Engineer: What surface does the binder cover? The target is a MarR family winged helix-turn-helix transcriptional regulator from Actinomycetes.

Target: MASLRTIFDDLVRLETLMWNGIDARMKQECDLPLGFFKALLVIDSTPSCRVQDLASALAVTVGGASQGVDRMARAGLCVRQANPTDRRSSLVRLTPEGRRRLKCADETFDRGLSDLFGPLAAADLQVLGPALAALRGVVEPPRAQEAPEAPGHRFTGRVAPEISEKR

Starting minibinder: SIDPEFLFRIYRNIFGMDFDEDMKEEAAQAAKKFKNLSEDELLERFFESLDKLQEYIAKGEAEKVSEEDEDIFQAFFYYFYQKYLA

Predicted complex (target, then binder):
Amino acid sequence: MASLRTIFDDLVRLETLMWNGIDARMKQECDLPLGFFKALLVIDSTPSCRVQDLASALAVTVGGASQGVDRMARAGLCVRQANPTDRRSSLVRLTPEGRRRLKCADETFDRGLSDLFGPLAAADLQVLGPALAALRGVVEPPRAQEAPEAPGHRFTGRVAPEISEKR
Amino acid sequence: SIDPEFLFRIYRNIFGMDFDEDMKEEAAQAAKKFKNLSEDELLERFFESLDKLQEYIAKGEAEKVSEEDEDIFQAFFYYFYQKYLA
């Protein structure tokens, strides 16, 4: 039986390995970083998506979300509709190219997950899924309304303890 | 001392972006706002801002981090990068 320390170490390593593997595949097949894929999914699924809605859904700062939108807009994937009073409240929507790229990325992501989890026995997945859900239920912070589920890697809710301890 | 790998991981977790050339330029602009702070003062401000971020994260409200706290994070990462990693 694996120790709790081993379980923690494995989760951290797996997060990095899985994120990087899917990200590389997305870049190669769709010319789209995995982080952009996650953002485009939120924009596509959120009517009248504001930059703050994107930030909340991705669990990042508004400034970070705004920079991501600017980069995706320069790449022709989305358009930012100016809010004359506050850049953070700008509306964002996908371009036709953004929708095409999102569709490619969505298919690539599913294939990547199939390749990643395909070697596992069904019984192992049947144990793993509920175990992760239970752990998430214990550690996920409460809020008035739950954020949309991200398609993969999400670590912004946990700042490294070593930085907090080294002042 | 501060582990650079953990700092870059924190940066990505806060902003959703890797600390790349576009974000280095953003950080440089933020750093101009704090050029009169000593390294110790900036470090103290960074940990105060980090504590507030962690509180917002615990409530699921990362989007409520203020622009000033974001600027402190950016300034800290810029100065640390320039001094120890450039």

Analyst: It covers the target's stretch from Ala55 to Arg74, where small residues around Thr61 and Gly64 lead into a helix bearing Gln67, Arg71 and Arg74. It also touches the C-terminal tail around Ile163. All structures and binding effects here are computed, not measured.

Engineer: With the starting binder as the template, what about aspartate 22 to glutamine with glutamate 63 to tyrosine?

Analyst: Predicted binding is essentially unchanged. In helix 2, Gln22 trades salt bridges with the target's Arg71 and Arg74 for a hydrogen bond and packing with Arg71. Loop residue Tyr63 keeps contact with target Ser56 but leaves Ala55. The template stays.

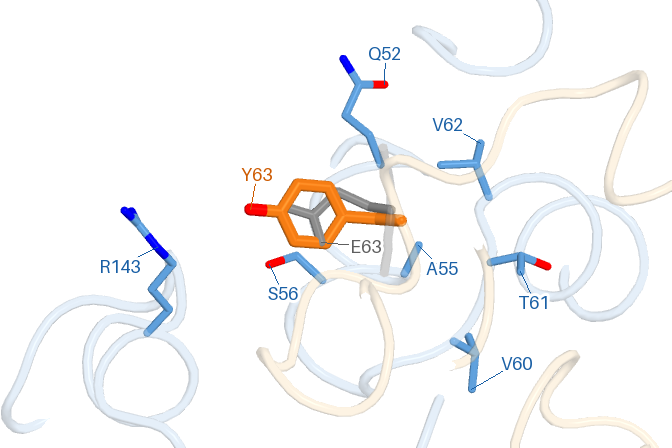
Glutamate 63 to tyrosine near target Ala55 and Ser56, with the old side chain gray, the new one orange and target residues blue. Here and below, any dashes link polar atoms that lie close in one sampled model; the text follows the consensus of the predictions, so the two can differ.

Engineer: And methionine 17 to asparagine, in the loop after helix 1?

Analyst: Computed binding goes up. Met17 rests against the target's Gly68 and Arg71, whereas Asn17 hydrogen-bonds to Arg71 and the Gly64 backbone. Glycine leaves the main chain accessible, which probably suits a short polar side chain. This mutant becomes the template.

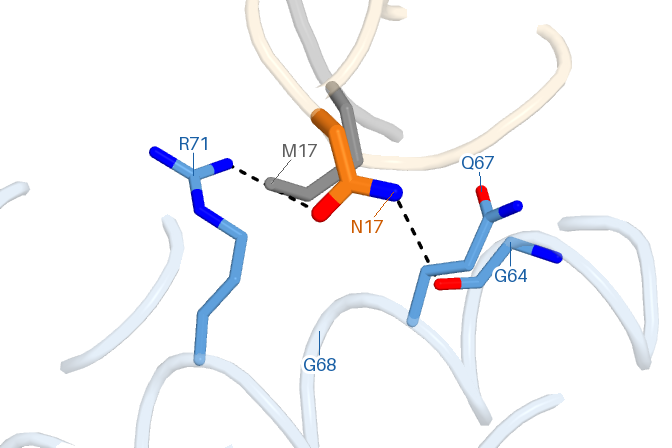
Methionine 17 to asparagine, with target Gly64, Gln67, Gly68 and Arg71.

Engineer: What does isoleucine 14 to leucine do in helix 1?

Analyst: Predicted binding is reduced. Leu14 keeps the backbone hydrogen bond with target Thr61 and adds packing there, but the binder moves, and its Arg9 loses target Glu15 and Thr16. The different branching may seat the helix less well, despite new salt bridges elsewhere. Ile14 stays.

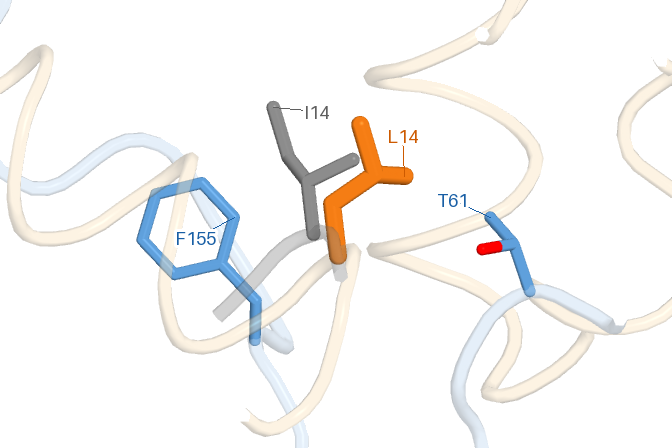
Isoleucine 14 to leucine, with target Thr61 and Phe155.

Engineer: How about aspartate 22 to glutamate with leucine 53 to phenylalanine?

Analyst: The pair is predicted to be beneficial. In the template, Asp22 pairs only with target Arg74; the longer Glu22 reaches Arg71 too. In helix 3, Phe53 lies against target Val60 and Thr61, where leucine makes no lasting contact. The binder resettles, bringing its Ile57 onto target Ala59 and Val60, though its Asn17 lets go of Arg71. Either substitution could be responsible, and both enter the template.

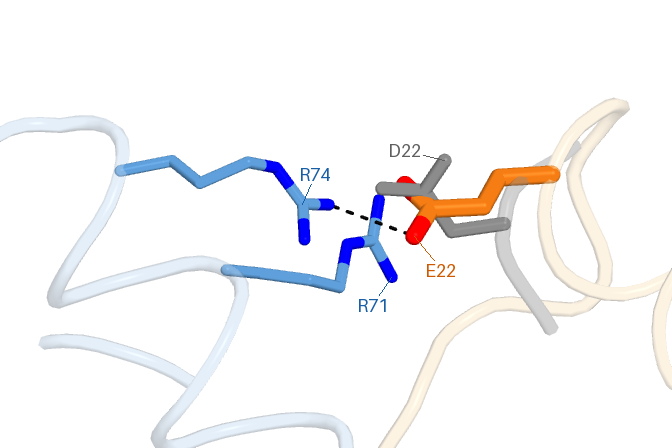
Aspartate 22 to glutamate, with target Arg71 and Arg74.

Engineer: What happens with phenylalanine 6 to glutamate?

Analyst: It is predicted to be neutral. Phe6, in helix 1, touches Lys166 in the target's tail, while Glu6 finds no regular partner. The binder moves and its Arg9 loses target Val12 and Glu15, with no evident cost. The template is retained.

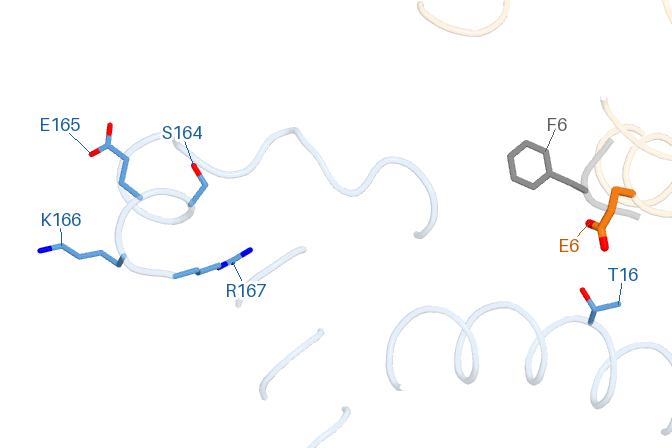
Phenylalanine 6 to glutamate, with target Thr16 and Ser164 through Arg167.

Engineer: Take aspartate 20 to glutamate, phenylalanine 47 to methionine and glutamine 74 to methionine together.

Analyst: Computed binding goes down. Loop residue Glu20 preserves the salt bridge to target Arg71, and neither methionine engages the target. Binder Glu22 loses its packing against Arg71, and Phe15 its contact with target Thr61. The longer acid may disturb its neighbors, but the cause isn't isolated. None is kept.

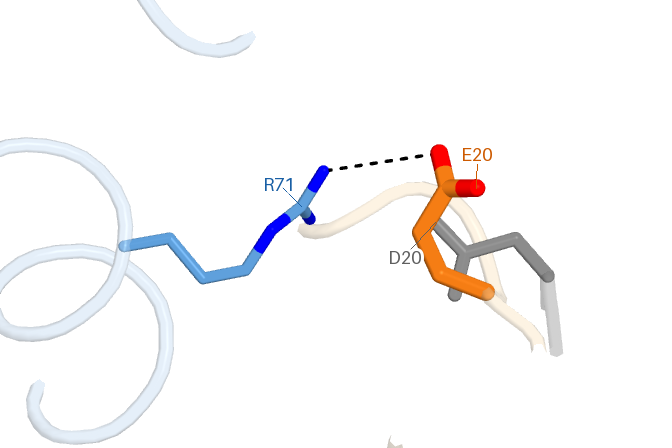
Aspartate 20 to glutamate, with target Arg71.

Engineer: And isoleucine 10 to lysine, methionine 23 to asparagine and glutamine 74 to methionine?

Analyst: Predicted binding is sharply reduced. Asn23 only grazes target Gln67, which Met23 lies against, and binder positions 10 and 74 make little contact either way. As the binder shifts, its Arg9 and Arg12 lose the target's Val12, Glu15 and Trp19. A charge replacing hydrophobic Ile10 might unsettle helix 1. The template stands.

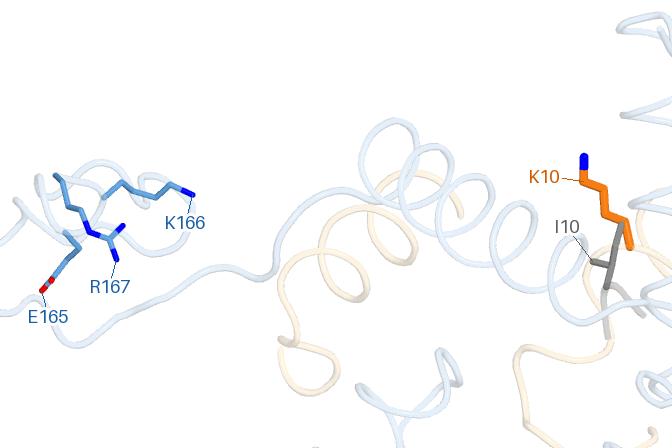
Isoleucine 10 to lysine, with target Glu165, Lys166 and Arg167.

Engineer: What of glutamate 26 to isoleucine, phenylalanine 47 to asparagine and alanine 62 to proline?

Analyst: Predicted binding is improved. Ile26, in helix 2, settles against target Gln67, which Glu26 only skims, while binder Met23 leaves it. Pro62 keeps alanine's contacts with target Ala55 and Ser56, adds Val62, and may stiffen its loop. Binder position 47 stays off the target. The pose adjusts, and the credit can't be divided. All three carry forward.

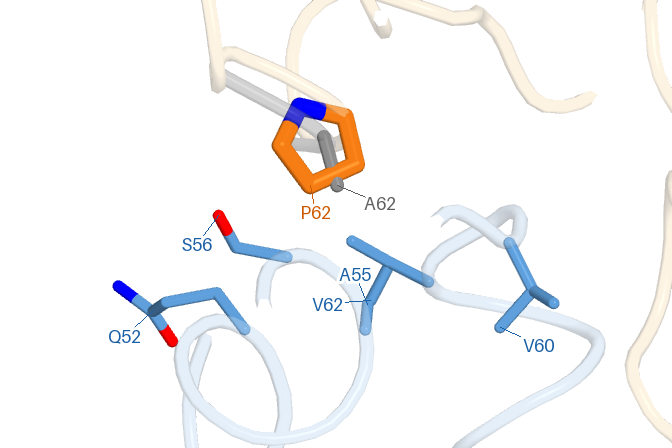
Alanine 62 to proline, with target Ala55, Ser56, Val60 and Val62.

Engineer: Consider aspartate 18 to proline with glutamate 61 to arginine.

Analyst: Computed binding falls steeply, and the mutant can't be placed reliably on the target. In the template, Asp18 forms a salt bridge with target Lys27, despite sitting near Asp23, while Glu61 has no regular partner. Proline removes that charge and could distort the loop, though the arginine may contribute. Neither is adopted.

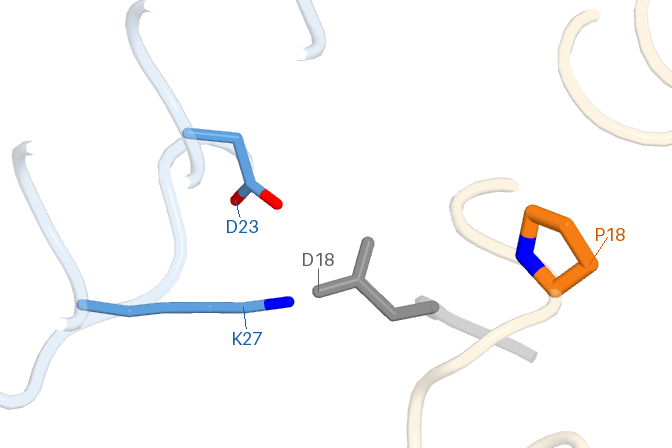
Aspartate 18 to proline, with target Asp23 and Lys27.

Engineer: Suppose we combine aspartate 20 to histidine, glutamate 22 to arginine and methionine 23 to glutamine.

Analyst: That is predicted to be strongly deleterious. His20 hydrogen-bonds to target Arg71 in place of a salt bridge, and Gln23 mostly loses methionine's contact with it. Arg22 gives up its predecessor's salt bridges and puts positive charge beside target Arg74. Stripping acids from this basic patch is the likely problem. The template stays.

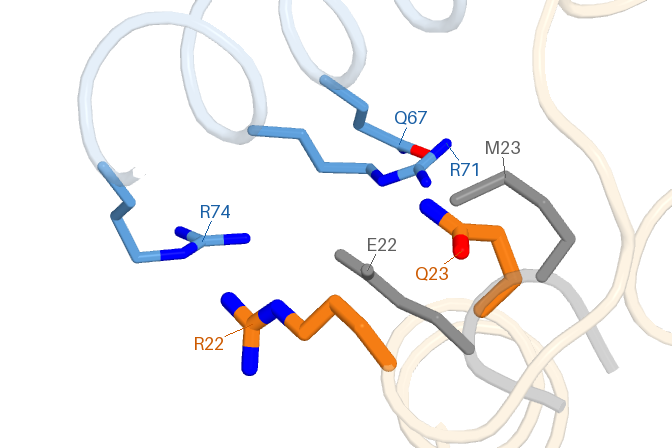
Glutamate 22 to arginine and methionine 23 to glutamine, with target Gln67, Arg71 and Arg74.

Engineer: How do arginine 12 to glutamate, phenylalanine 15 to proline and lysine 59 to arginine fare?

Analyst: Predicted binding is greatly reduced, with no trustworthy placement of the binder. The template's Arg12 lies against target Trp19 and its Phe15 against Thr61 and Gly64, while its Lys59 has no regular partner. Two contacting side chains are replaced, and proline may also disrupt helix 1. All are dropped.

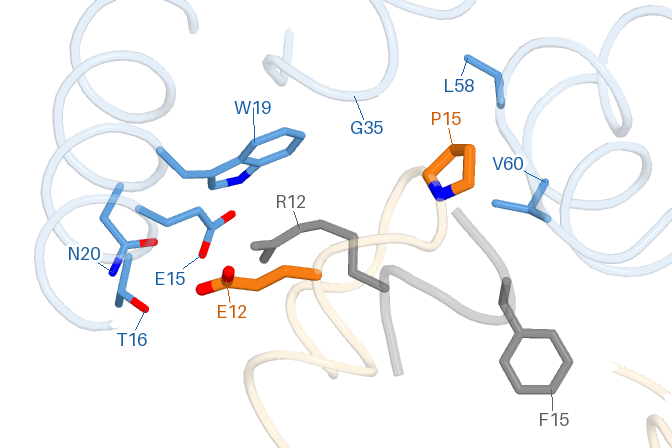
Phenylalanine 15 to proline and arginine 12 to glutamate, overlaid on the template's pose, with target Glu15, Trp19 and Val60.

Engineer: And arginine 12 to lysine, glutamate 55 to lysine and alanine 58 to arginine?

Analyst: Computed binding goes far down, and the binder docks differently. Lys12 loses target Trp19, perhaps because it lacks arginine's flat guanidinium group. Binder positions 55 and 58, in helix 3, hold no contact before or after, but their added positive charge could also matter. The template is kept.

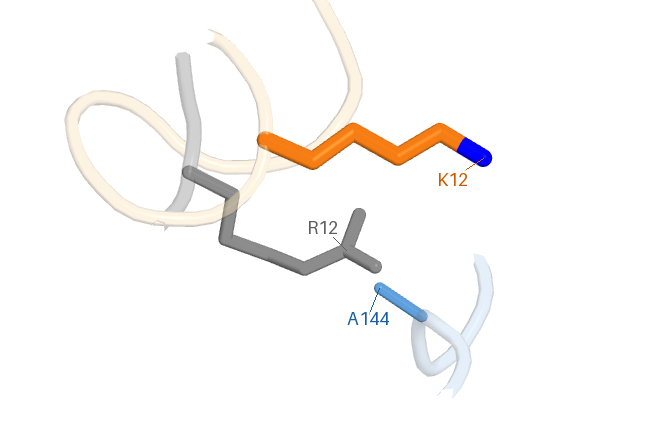
Arginine 12 to lysine, with the template superposed on the mutant and target Ala144 shown.

Engineer: What about arginine 9 to phenylalanine with glutamate 70 to aspartate?

Analyst: Together they are predicted to be deleterious. Phe9 touches target Glu15 but can't reproduce arginine's salt bridge to it or hydrogen bond to Thr16. In helix 4, the shorter Asp70 holds target Thr61 yet loses the Gly63 backbone. Either polar loss could explain it, so Arg9 and Glu70 remain.

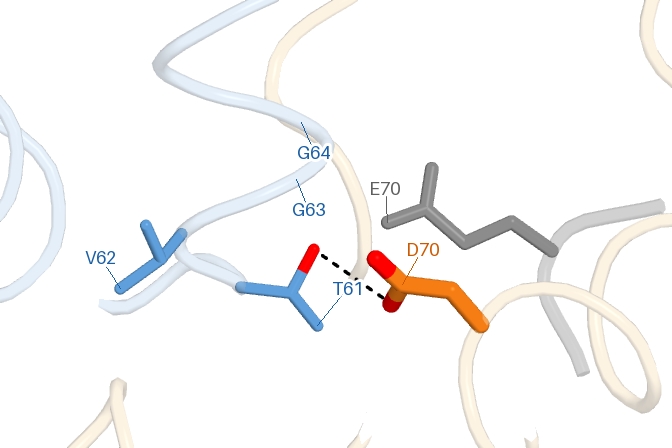
Glutamate 70 to aspartate, with target Thr61 through Gly64.

Engineer: Try asparagine 13 to glutamine with methionine 23 to glycine.

Analyst: Predicted binding is about the same. Asn13, in helix 1, brushes target Ala59 and Val60, whereas Gln13 meets the tail from His153 to Phe155, hydrogen-bonding to the Phe155 backbone. Gly23 largely gives up target Arg71. A gain could be masking a loss. The template stands.

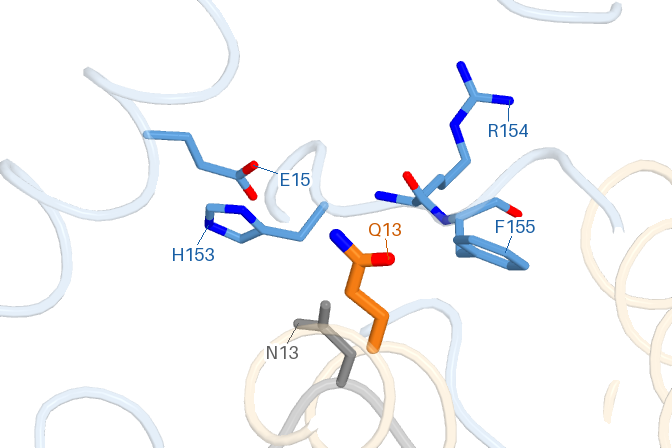
Asparagine 13 to glutamine, with target Glu15, His153, Arg154 and Phe155.

Engineer: And asparagine 13 to glutamine alone?

Analyst: Predicted binding is again unchanged, so it isn't kept. Gln13 touches target Arg154 and Phe155 without evident benefit. That suggests no gain is hiding a loss in the previous mutant, and that binder Met23 is dispensable.

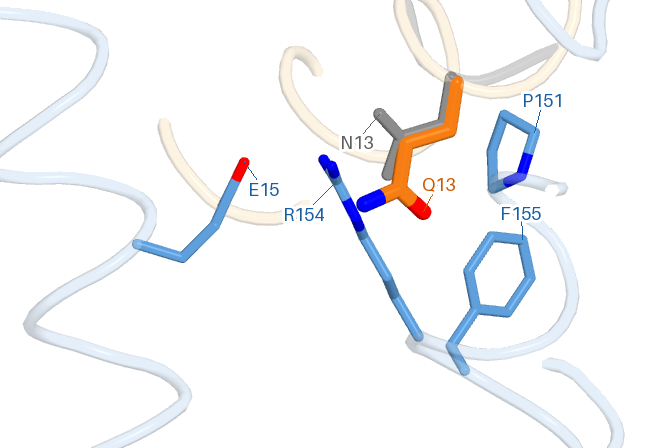
Asparagine 13 to glutamine, with the template superposed on the mutant and target Arg154 and Phe155 shown.

Engineer: What if asparagine 13 to glutamine comes with aspartate 18 to leucine and lysine 32 to glutamate?

Analyst: Computed binding goes down. Gln13 makes only glancing contacts, and Leu18 forfeits the salt bridge to target Lys27. Since Gln13 alone is neutral and binder position 32, in helix 2, stays off the target, losing Asp18 is the likeliest cause. The template stays.

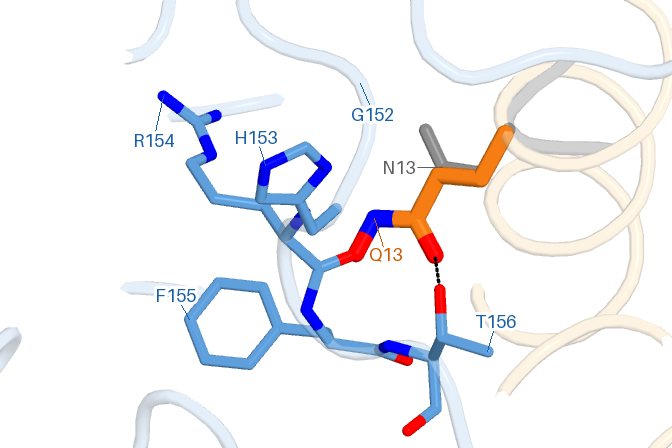
Asparagine 13 to glutamine, with the template superposed on the mutant and target Gly152 through Thr156 shown.

Engineer: How about aspartate 20 to glycine with glutamine 54 to alanine?

Analyst: Predicted binding is reduced. Gly20 loses the salt bridge to target Arg71 and may loosen the loop, while binder position 54, in helix 3, has no partner either way. Every mutant replacing Asp20 fares worse, even with glutamate, so length may matter alongside charge, though none changes it alone. Neither substitution is kept.

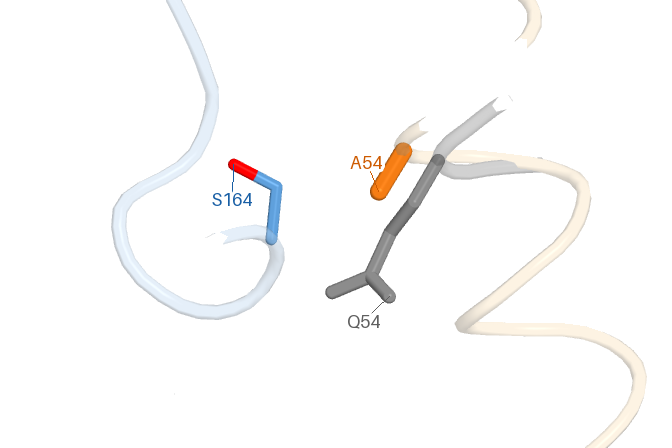
Glutamine 54 to alanine, with target Ser164.

Engineer: What does glutamate 5 to aspartate do?

Analyst: It is predicted to be neutral. Early in helix 1, Glu5 hydrogen-bonds to target Asn20; the shorter Asp5 rests against Thr16 instead. That bond seems expendable, and the template is retained.

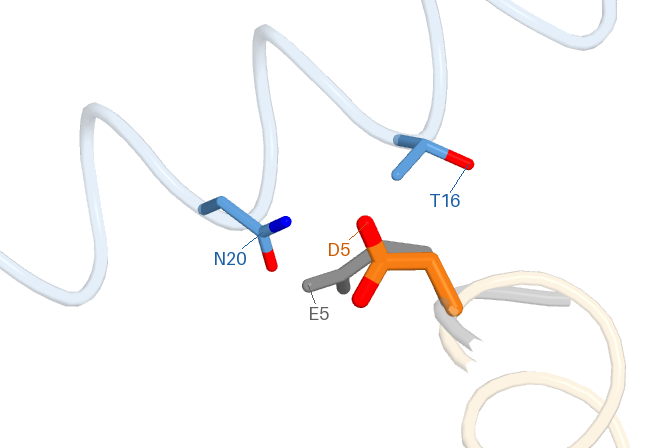
Glutamate 5 to aspartate, with the template superposed on the mutant and target Thr16 and Asn20 shown.

Engineer: Which design comes out best?

Analyst: The template carrying Asn17, Glu22, Ile26, Asn47, Phe53 and Pro62. Its predicted binding is greatly improved over the start, and its modelled interface is confident.

Best design: SIDPEFLFRIYRNIFGNDFDEEMKEIAAQAAKKFKNLSEDELLERFNESLDKFQEYIAKGEPEKVSEEDEDIFQAFFYYFYQKYLA

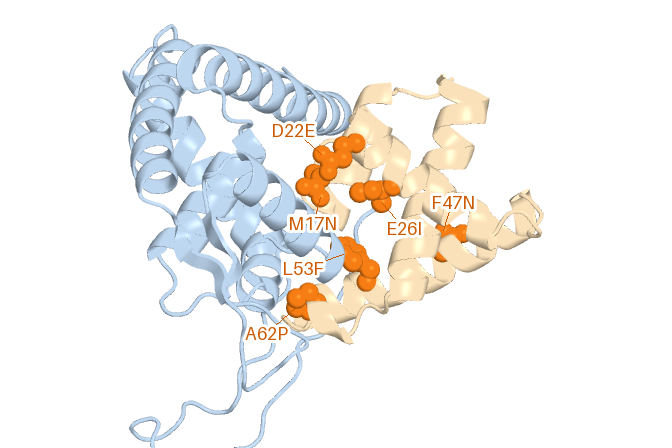
The whole final complex, with the target pale blue, the binder pale orange and side chains that differ from the start as orange spheres.

Engineer: So what does this target want from a binder?

Analyst: The predictions favor acids facing its basic residues: binder Asp18 at Lys27, Asp20 at Arg71, and Glu22 at Arg71 and Arg74. They favor nonpolar cover, with binder Phe15, Phe53, Ile57 and Pro62 over the target's Ala55 to Gly64, and Ile26 against Gln67. Exposed target backbone suits polar partners, binder Asn17 at Gly64 and Glu70 at Gly63. On the target's first helix, they favor binder Arg9 at Glu15 and Thr16, and Arg12 at Trp19.

Of these, only Asn17 is supported by a single substitution; the rest are inferred from combinations and contacts. The predictions argue against leucine for binder Ile14 and, less directly, against positive charge at binder position 22, prolines at 15 or 18, and replacing Asp20. Extra contacts with the target's tail bring no predicted gain.